# Designing a Minibinder for the Strand Face of Methylmalonyl-CoA Epimerase

A strand face with greasy side chains and charged ones close together poses an awkward problem: a binder must bury the first without stranding the second. The target here is methylmalonyl-CoA epimerase from Calditrichota, an enzyme that interconverts the two epimers of methylmalonyl-CoA. The binder is an 83-residue helical minibinder. The structures and effects described below are plausible computed predictions, and none has been checked by experiment.

Target sequence: MLKKIDHIGIAVENLDDIIRTLQDGFGLLPNFKENIPDQLFRVAVYTLGESVVEYLEPTSPDSGVARFINDGKNRLHHIAFRVDNLSETLKSLKEKGFQLIDEKPKDGASGKKVAFLHPKSFNGILIELCEYPFDDKE

Starting binder sequence: NEEESDKYVSFTAADARAAIARLRELKANWDKFTPEEKRAVVRFVKALYRIAEPYDYYLKRHGLADELFSLAIAIYQKAKRER

Co-folded model of the target and the binder:
């Protein structure tokens, strides 16, 4: 069902401080830094092998990211898991009584299918599920 | 602003445009490839997708995400259907 961790999103107060710290401490630079005005945050994305970490800085108190750090502490925003069949997984979770944010798969920018699960059913943790358009074996 | 954002980028918009051009060529010539060549094309397409996918926000801002990813997926789906 769950195959691996696809990525982790971390809500932070100051994106440039994170970038500076990772560069100073590990010589690590992000893939990119980008403003996402439609979603009210800035993002820096890091690829480490097959793993991805997204650092998200809210640009408005109205951002869905802002409430995760309203106490001034940087914190996990979400964890994303890869699944083989997102529609089947969502159906199974719904039949078992789990609350979903996205009841049907949504299209991601890269042709992935994605869906968020409701933190109320997952111990306060925001979980994202991802289905890739490619299988790993060839 | 935009220049500052590109300061860190190692898979640039120029790289993505070159990748798109290559994907268009591979798709257009698909039927001319031997089975072994088709397998190599699929390996390339999957590797390209894996490199580009973490840049999805960046590529979307440059108007390149839809074409790059749809071409890669289309080639893969054609190969899968032929297996």
């Amino acid at each position: 069902m769950l195959k691996k961790i696809d990525h982790i999103g971390i809500a932070v107060e100051n994106l440039d401080d994170i970038i500076r710290t990772l560069q100073d401490g590990f010589g690590l630079l992000p893939n990119f830094k980008e403003n996402i005005p439609d979603q009210l945050f800035r993002v820096a994305v890091y690829t480490l092998g097959e793993s991805v970490v997204e650092y998200l800085e809210p640009t408005s108190p109205d951002s869905g990211v802002a409430r995760f750090i309203n106490d001034g502490k940087n914190r996990l925003h979400h964890i994303a898991f890869r699944v083989d069949n997102l529609s089947e997984t969502l159906k199974s979770l719904k039949e078992k009584g789990f609350q979903l944010i996205d009841e049907k798969p949504k299209d991601g920018a890269s042709g992935k299918k994605v869906a968020f699960l409701h933190p109320k059913s997952f111990n306060g943790i925001l979980i994202e599920l991802c289905e890739y358009p490619f299988d790993d074996k060839e | 602003n935009e220049e500052e954002s590109d300061k860190y980028v190692s898979f640039t918009a120029a790289d993505a445009r070159a990748a798109i051009a290559r994907l268009r060529e591979l798709k257009a010539n698909w039927d001319k490839f031997t089975p072994e060549e088709k397998r190599a094309v699929v390996r390339f397409v999957k590797a390209l997708y894996r490199i580009a996918e973490p840049y999805d926000y960046y590529l979307k801002r440059h108007g390149l995400a839809d074409e790059l990813f749809s071409l890669a997926i289309a080639i893969y789906q054609k190969a899968k259907r032929e297996r």

On the target, strand residues F32, I36, F41, V43 and V45 offer hydrophobic surface, while E34 and K112 bring opposite charges. Beyond S110 lies a loop where P133 and F134 lead into the acidic stretch D135 and D136, followed by K137 and E138. The starting binder meets this site with helices 2, 3 and 4 and the loop at P54 and Y55. Each variant below changes the reference, meaning the best design so far, which at first is the starting binder.

## 1. R61N + A72L

Our model estimates that R61N + A72L boosts binding. Binder R61, on helix 3, packs against target E34 and forms a salt bridge with it. N61 gives up that charge pairing but hydrogen-bonds to E34 and to the backbone of N35. On helix 4, residue 72 makes only marginal contact with target F134, as alanine or as leucine. The visible change is thus at 61, where a small polar side chain plausibly suits the strand, but the two substitutions arrive together and neither can claim the gain. Both carry forward in the new reference.

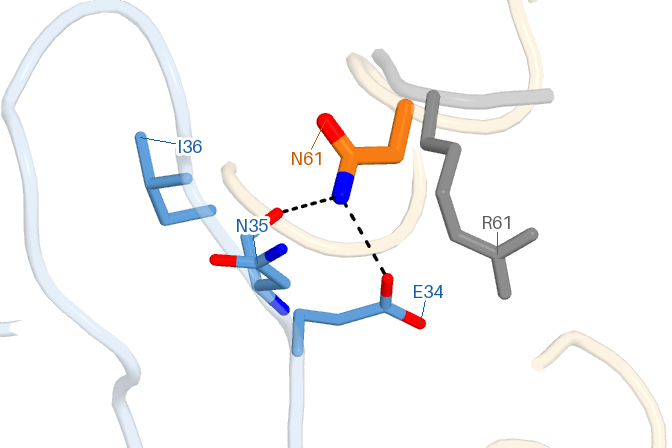
Close-up of R61N, with the old side chain in gray, the new one in orange and target residues E34, N35 and I36 in blue. Only one of the repeated predictions is pictured each time, with dashes for its possible hydrogen bonds; the text goes by what most predictions agree on, which may be fewer bonds.

## 2. S5N

If we introduce S5N, what we will see is steady predicted binding. Binder S5 sits in a loop near the start of the chain and hydrogen-bonds to target E34. N5 keeps that bond, adds one to the backbone of K33, and packs on F32 and K33. The contacts do not explain why these additions bring no predicted benefit. The reference stays as it was.

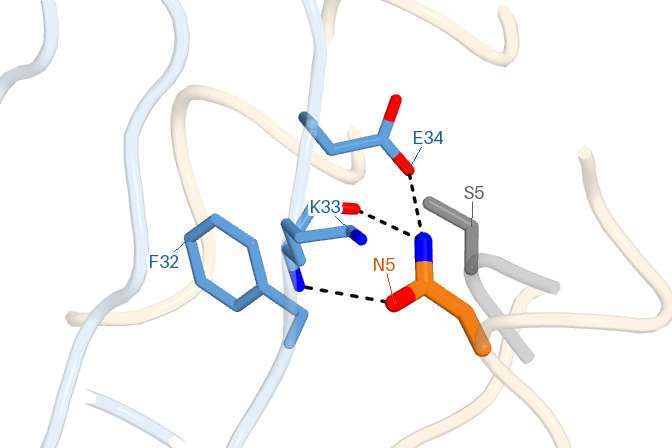
Close-up of S5N beside target residues F32, K33 and E34.

## 3. V9A

The V9A variant's predicted grip on the target is no tighter or looser than before. Binder V9, in the same loop region, packs on target F32 and shares a backbone-to-backbone hydrogen bond with N31. A9 loses the packing but keeps the backbone bond. The valine side chain probably adds little here, since trimming it costs nothing in the prediction. The reference is unchanged.

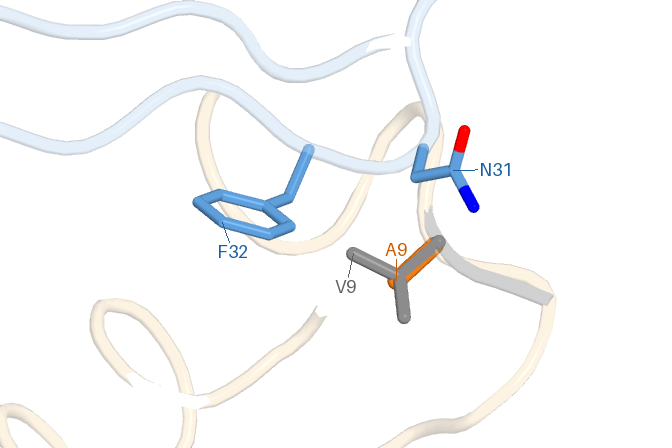
Close-up of V9A beside target residues N31 and F32.

## 4. S5D

Judged against the reference, the S5D variant's modelled hold on the target is neither firmer nor looser. The substitution puts a negative charge at loop position 5, near target E34, which is also negative. The hydrogen bond from S5 to E34 disappears, and D5 settles into no lasting contact with the target. Like charges may explain the separation, and the steady result suggests that the original bond matters little. The reference is kept.

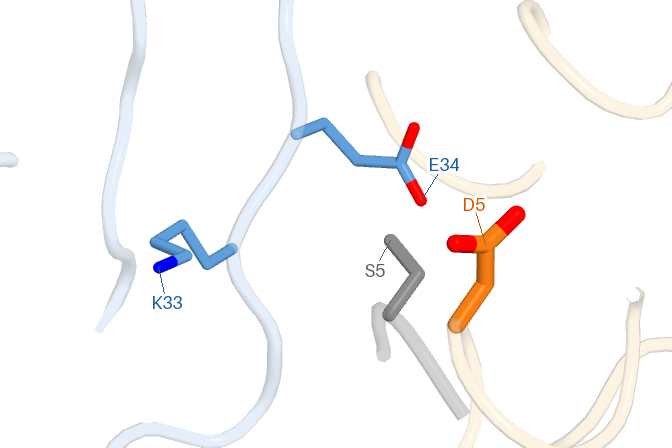
Close-up of S5D beside target residues K33 and E34.

## 5. D56Y

Predicted outcome of D56Y: it stabilizes the complex with the target. Binder D56, at the start of helix 3, only grazes target A109 and S110. Y56 packs properly on A109. Nearby, the backbone of binder E53 now hydrogen-bonds to S110, E53 also packs on S110, and binder K60 forms a salt bridge with target D38. Contact between binder Y8 and target L29 is lost. A likely reason for the gain is that a large aromatic ring covers more surface than a small charged group. D56Y joins R61N and A72L in the reference.

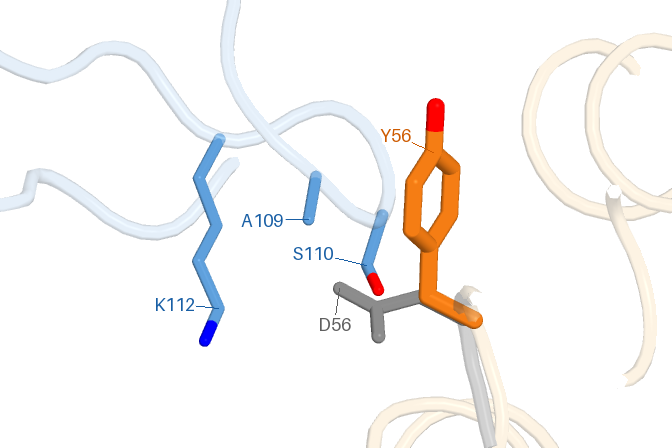
Close-up of D56Y beside target residues A109, S110 and K112.

## 6. P54I

Our model estimates that P54I does not change binding. Binder P54 lies in the loop between helices 2 and 3, lightly touching target F32, V45 and T47. I54 packs more firmly on T47, and Y56 gains packing on S110. In exchange, E53 loses its backbone hydrogen bond to S110 and its packing on S110 and K112. These gains and losses may roughly cancel. Proline stays in the reference.

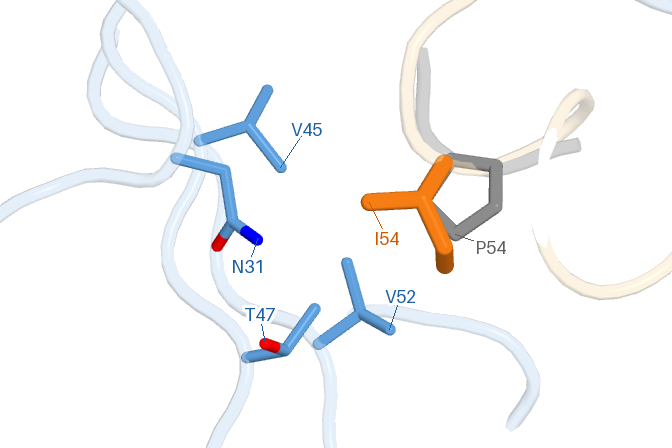
Close-up of P54I beside target residues N31, V45, T47 and V52.

## 7. P54M

If we introduce P54M, what we will see is looser predicted binding. In the same loop, M54 packs on target T47, Y56 again gains S110, and E53 again loses its backbone hydrogen bond to S110 along with its packing on S110 and K112. These are the same contact changes seen with isoleucine, so they do not explain why methionine fares worse. The reference keeps P54.

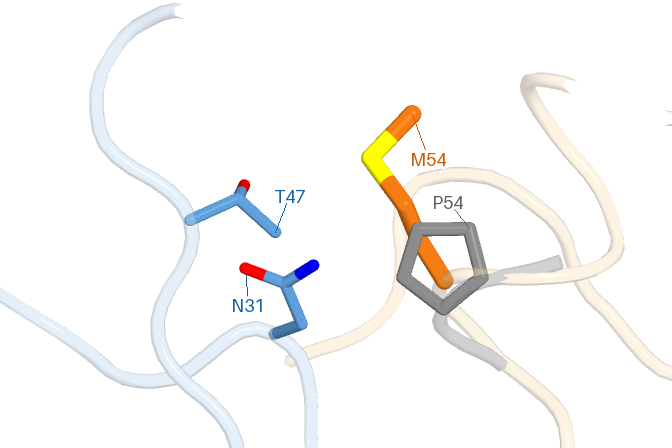
Close-up of P54M beside target residues N31 and T47.

## 8. E53D

The E53D variant's predicted grip on the target is tighter than before. Binder E53, near the end of helix 2, forms a salt bridge with target K112, packs on K112 and S110, and hydrogen-bonds to S110 through its backbone. D53 keeps the salt bridge and now reaches S110 with a side-chain hydrogen bond, though the packing and the backbone bond go. Both acids sit uncomfortably close to target D6, which is also negative. The shorter acid plausibly serves K112 and S110 together better than the longer one. E53D enters the reference, alongside R61N, A72L and D56Y.

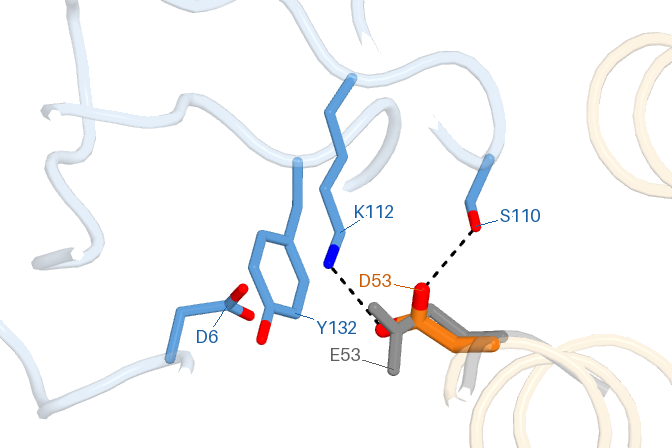
Close-up of E53D beside target residues D6, S110, K112 and Y132.

## 9. V9A, on the new reference

Judged against the updated reference, the V9A variant's modelled hold on the target is neither firmer nor looser. The context has changed since this substitution first appeared: binder V9 now only brushes target N31, and A9 makes no lasting contact at all. With so little contact to lose, a steady prediction is unsurprising. The reference keeps valine.

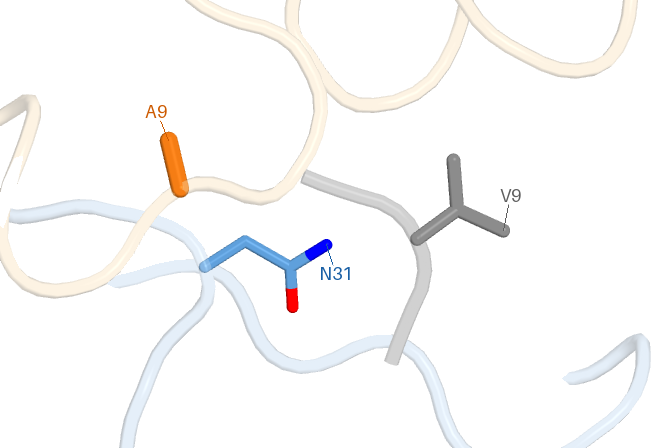
Close-up of V9A beside target residue N31, with the old binder laid onto the new pose.

## 10. K46Q

Predicted outcome of K46Q: it destabilizes the complex with the target. Binder K46, on helix 2, packs on target F134 and hydrogen-bonds to the backbone of K137 and E138. Q46 keeps the F134 packing but hydrogen-bonds to the backbone of D135 instead, while binder Y76 gains packing on D135. Glutamine is polar but uncharged, so the likely cost is the loss of a positive charge beside an acidic loop. The reference retains K46.

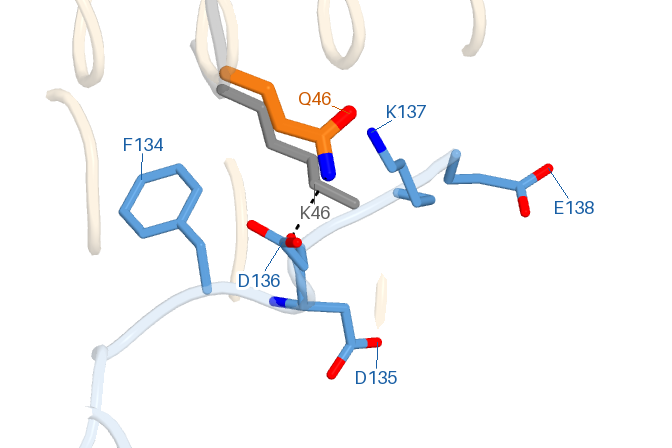
Close-up of K46Q beside target residues F134, D135, D136, K137 and E138.

## 11. K60R

Our model estimates that K60R does not change binding. Binder K60, on helix 3, forms a salt bridge with target D38, and R60 forms the same one. Both side chains are long and positively charged, which probably makes them interchangeable here. The reference stays with lysine.

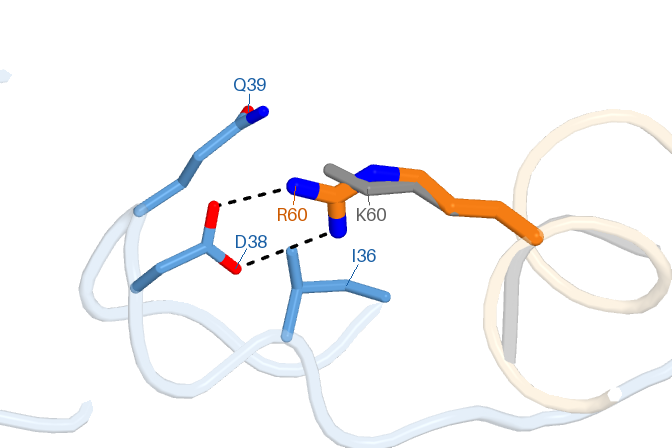
Close-up of K60R beside target residues I36, D38 and Q39.

## 12. Y49I

If we introduce Y49I, what we will see is much looser predicted binding. Binder Y49, on helix 2, packs on target S110, P133 and F134 and hydrogen-bonds to the backbone of S110. I49 retains only the packing on F134. A new hydrogen bond from binder D53 to target Y132 does not make up the difference. Isoleucine is greasy but lacks both the aromatic ring and the hydroxyl, a likely source of the loss. The reference keeps Y49.

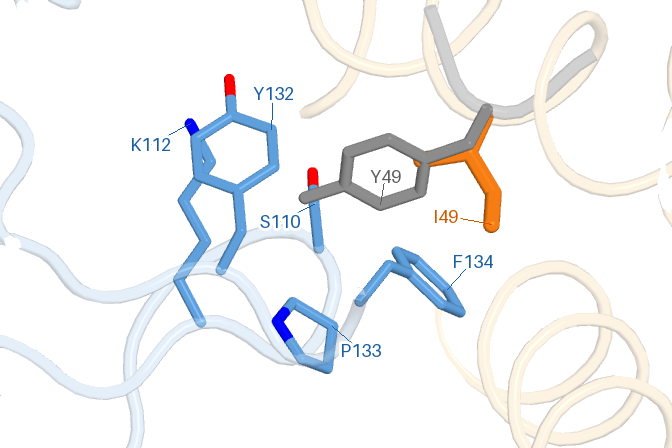
Close-up of Y49I beside target residues S110, K112, Y132, P133 and F134.

## 13. P54G + I73N

The P54G + I73N variant's predicted grip on the target is far looser than before. In the loop, P54 packs on target T47 and V52; G54 loses that and offers a backbone hydrogen bond to N31. On helix 4, I73 packs on target P133, whereas N73 scarcely meets P133 or F134. Binder Y55 also loses its hydrogen bond to N31, while K46 gains a salt bridge with D135. Less hydrophobic surface at both sites may contribute, but the pair cannot show which substitution does the damage. The reference is unchanged.

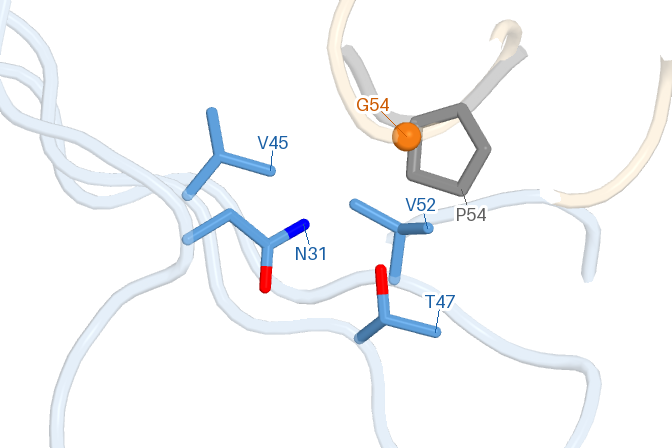
Close-up of P54G beside target residues N31, V45, T47 and V52.

## 14. Y49V

Judged against the reference, the Y49V variant's modelled hold on the target is far looser. As with isoleucine at this helix 2 position, V49 packs on target F134 but loses S110, P133 and the hydrogen bond to the S110 backbone. Binder L72 gains packing on F134, while K46 loses its own. Again, a small aliphatic side chain probably cannot replace a large aromatic one with a polar end. Y49 remains in the reference.

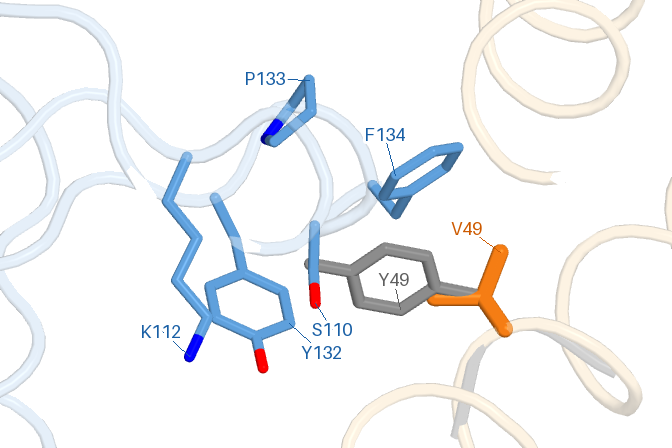
Close-up of Y49V beside target residues S110, K112, Y132, P133 and F134.

## 15. Y58F

Predicted outcome of Y58F: it leaves the complex with the target unchanged. Binder Y58, on helix 3, packs on target F32 and E34, and F58 does the same. Elsewhere, K46 gains a salt bridge with D135. The substitution removes only a hydroxyl that makes no hydrogen bond to the target, so the ring probably does most of the work. The reference keeps tyrosine.

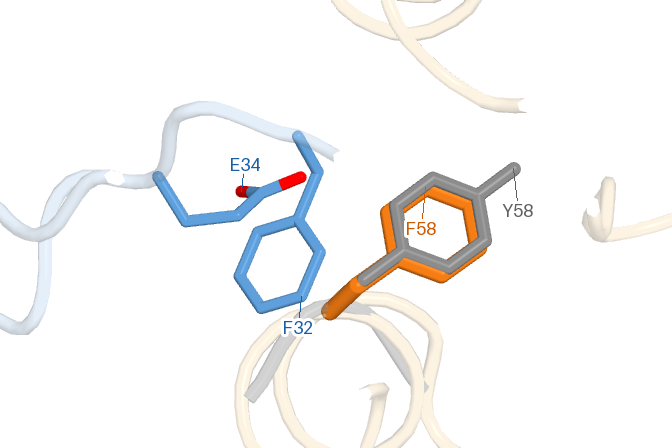
Close-up of Y58F beside target residues F32 and E34.

## 16. D53L

Our model estimates that D53L greatly diminishes binding. On helix 2, binder D53 holds target K112 by a salt bridge and S110 by a hydrogen bond. L53 does neither and packs on Y132 instead. It also removes the like-charge contact with target D6, but that relief is evidently not enough. The salt bridge between K60 and D38 disappears too. Leucine's lack of charge most likely leaves K112 without a partner. The reference keeps D53.

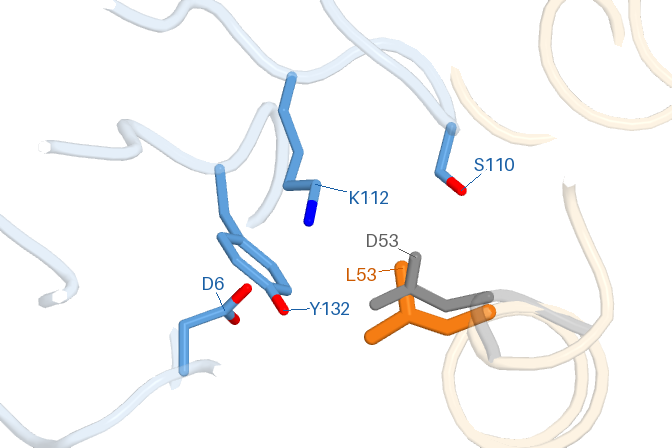
Close-up of D53L beside target residues D6, S110, K112 and Y132.

## 17. Y56T

If we introduce Y56T, what we will see is looser predicted binding. Both Y56 and T56, at the start of helix 3, pack on target A109. With threonine, binder Y49 gains a hydrogen bond to S110, but K60 loses its salt bridge with D38. The smaller, non-aromatic side chain probably covers the site less well. The reference keeps Y56.

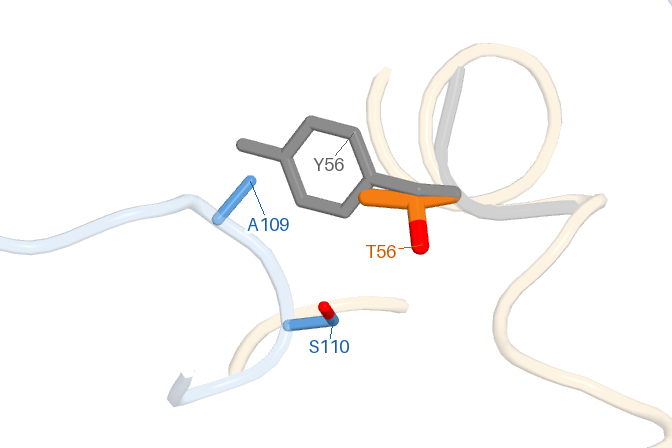
Close-up of Y56T beside target residues A109 and S110.

## The final design

The best design overall carries R61N, A72L, D56Y and E53D, and is predicted to bind far better than the starting binder.

Final binder sequence: NEEESDKYVSFTAADARAAIARLRELKANWDKFTPEEKRAVVRFVKALYRIADPYYYYLKNHGLADELFSLLIAIYQKAKRER

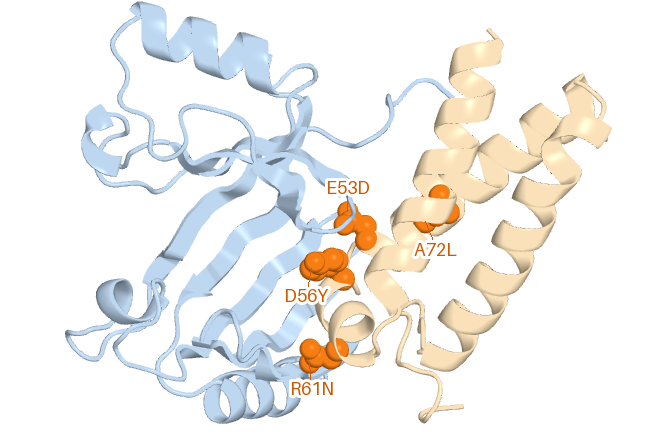
The whole final complex, with the target in pale blue, the binder in pale orange and the side chains that differ from the start as orange spheres.

## What this target wants from a binder

The predictions favor a large aromatic side chain with a polar end at position 49, facing target S110, P133 and F134; isoleucine and valine both fare far worse. Position 53 calls for an acid to pair with K112, with aspartate preferred to glutamate and leucine strongly disfavored. Position 56 favors tyrosine over aspartate or threonine against A109. Position 46 favors lysine over glutamine beside the acidic loop.

Some positions are more forgiving. An aromatic ring at 58 seems sufficient with or without its hydroxyl, and either lysine or arginine serves at 60, opposite D38. Positions 5 and 9 tolerate every substitution tried. At 54, proline and isoleucine look equivalent and methionine worse, while glycine is tested only together with I73N, so neither of those two changes can be judged alone. Likewise, N61 and L72 are favored only as a pair.

What to avoid, on these predictions, is replacing the tyrosine at 49 with a small aliphatic side chain, or leaving K112 without an acidic partner. Extra contacts are also no guarantee of gain, as S5N shows.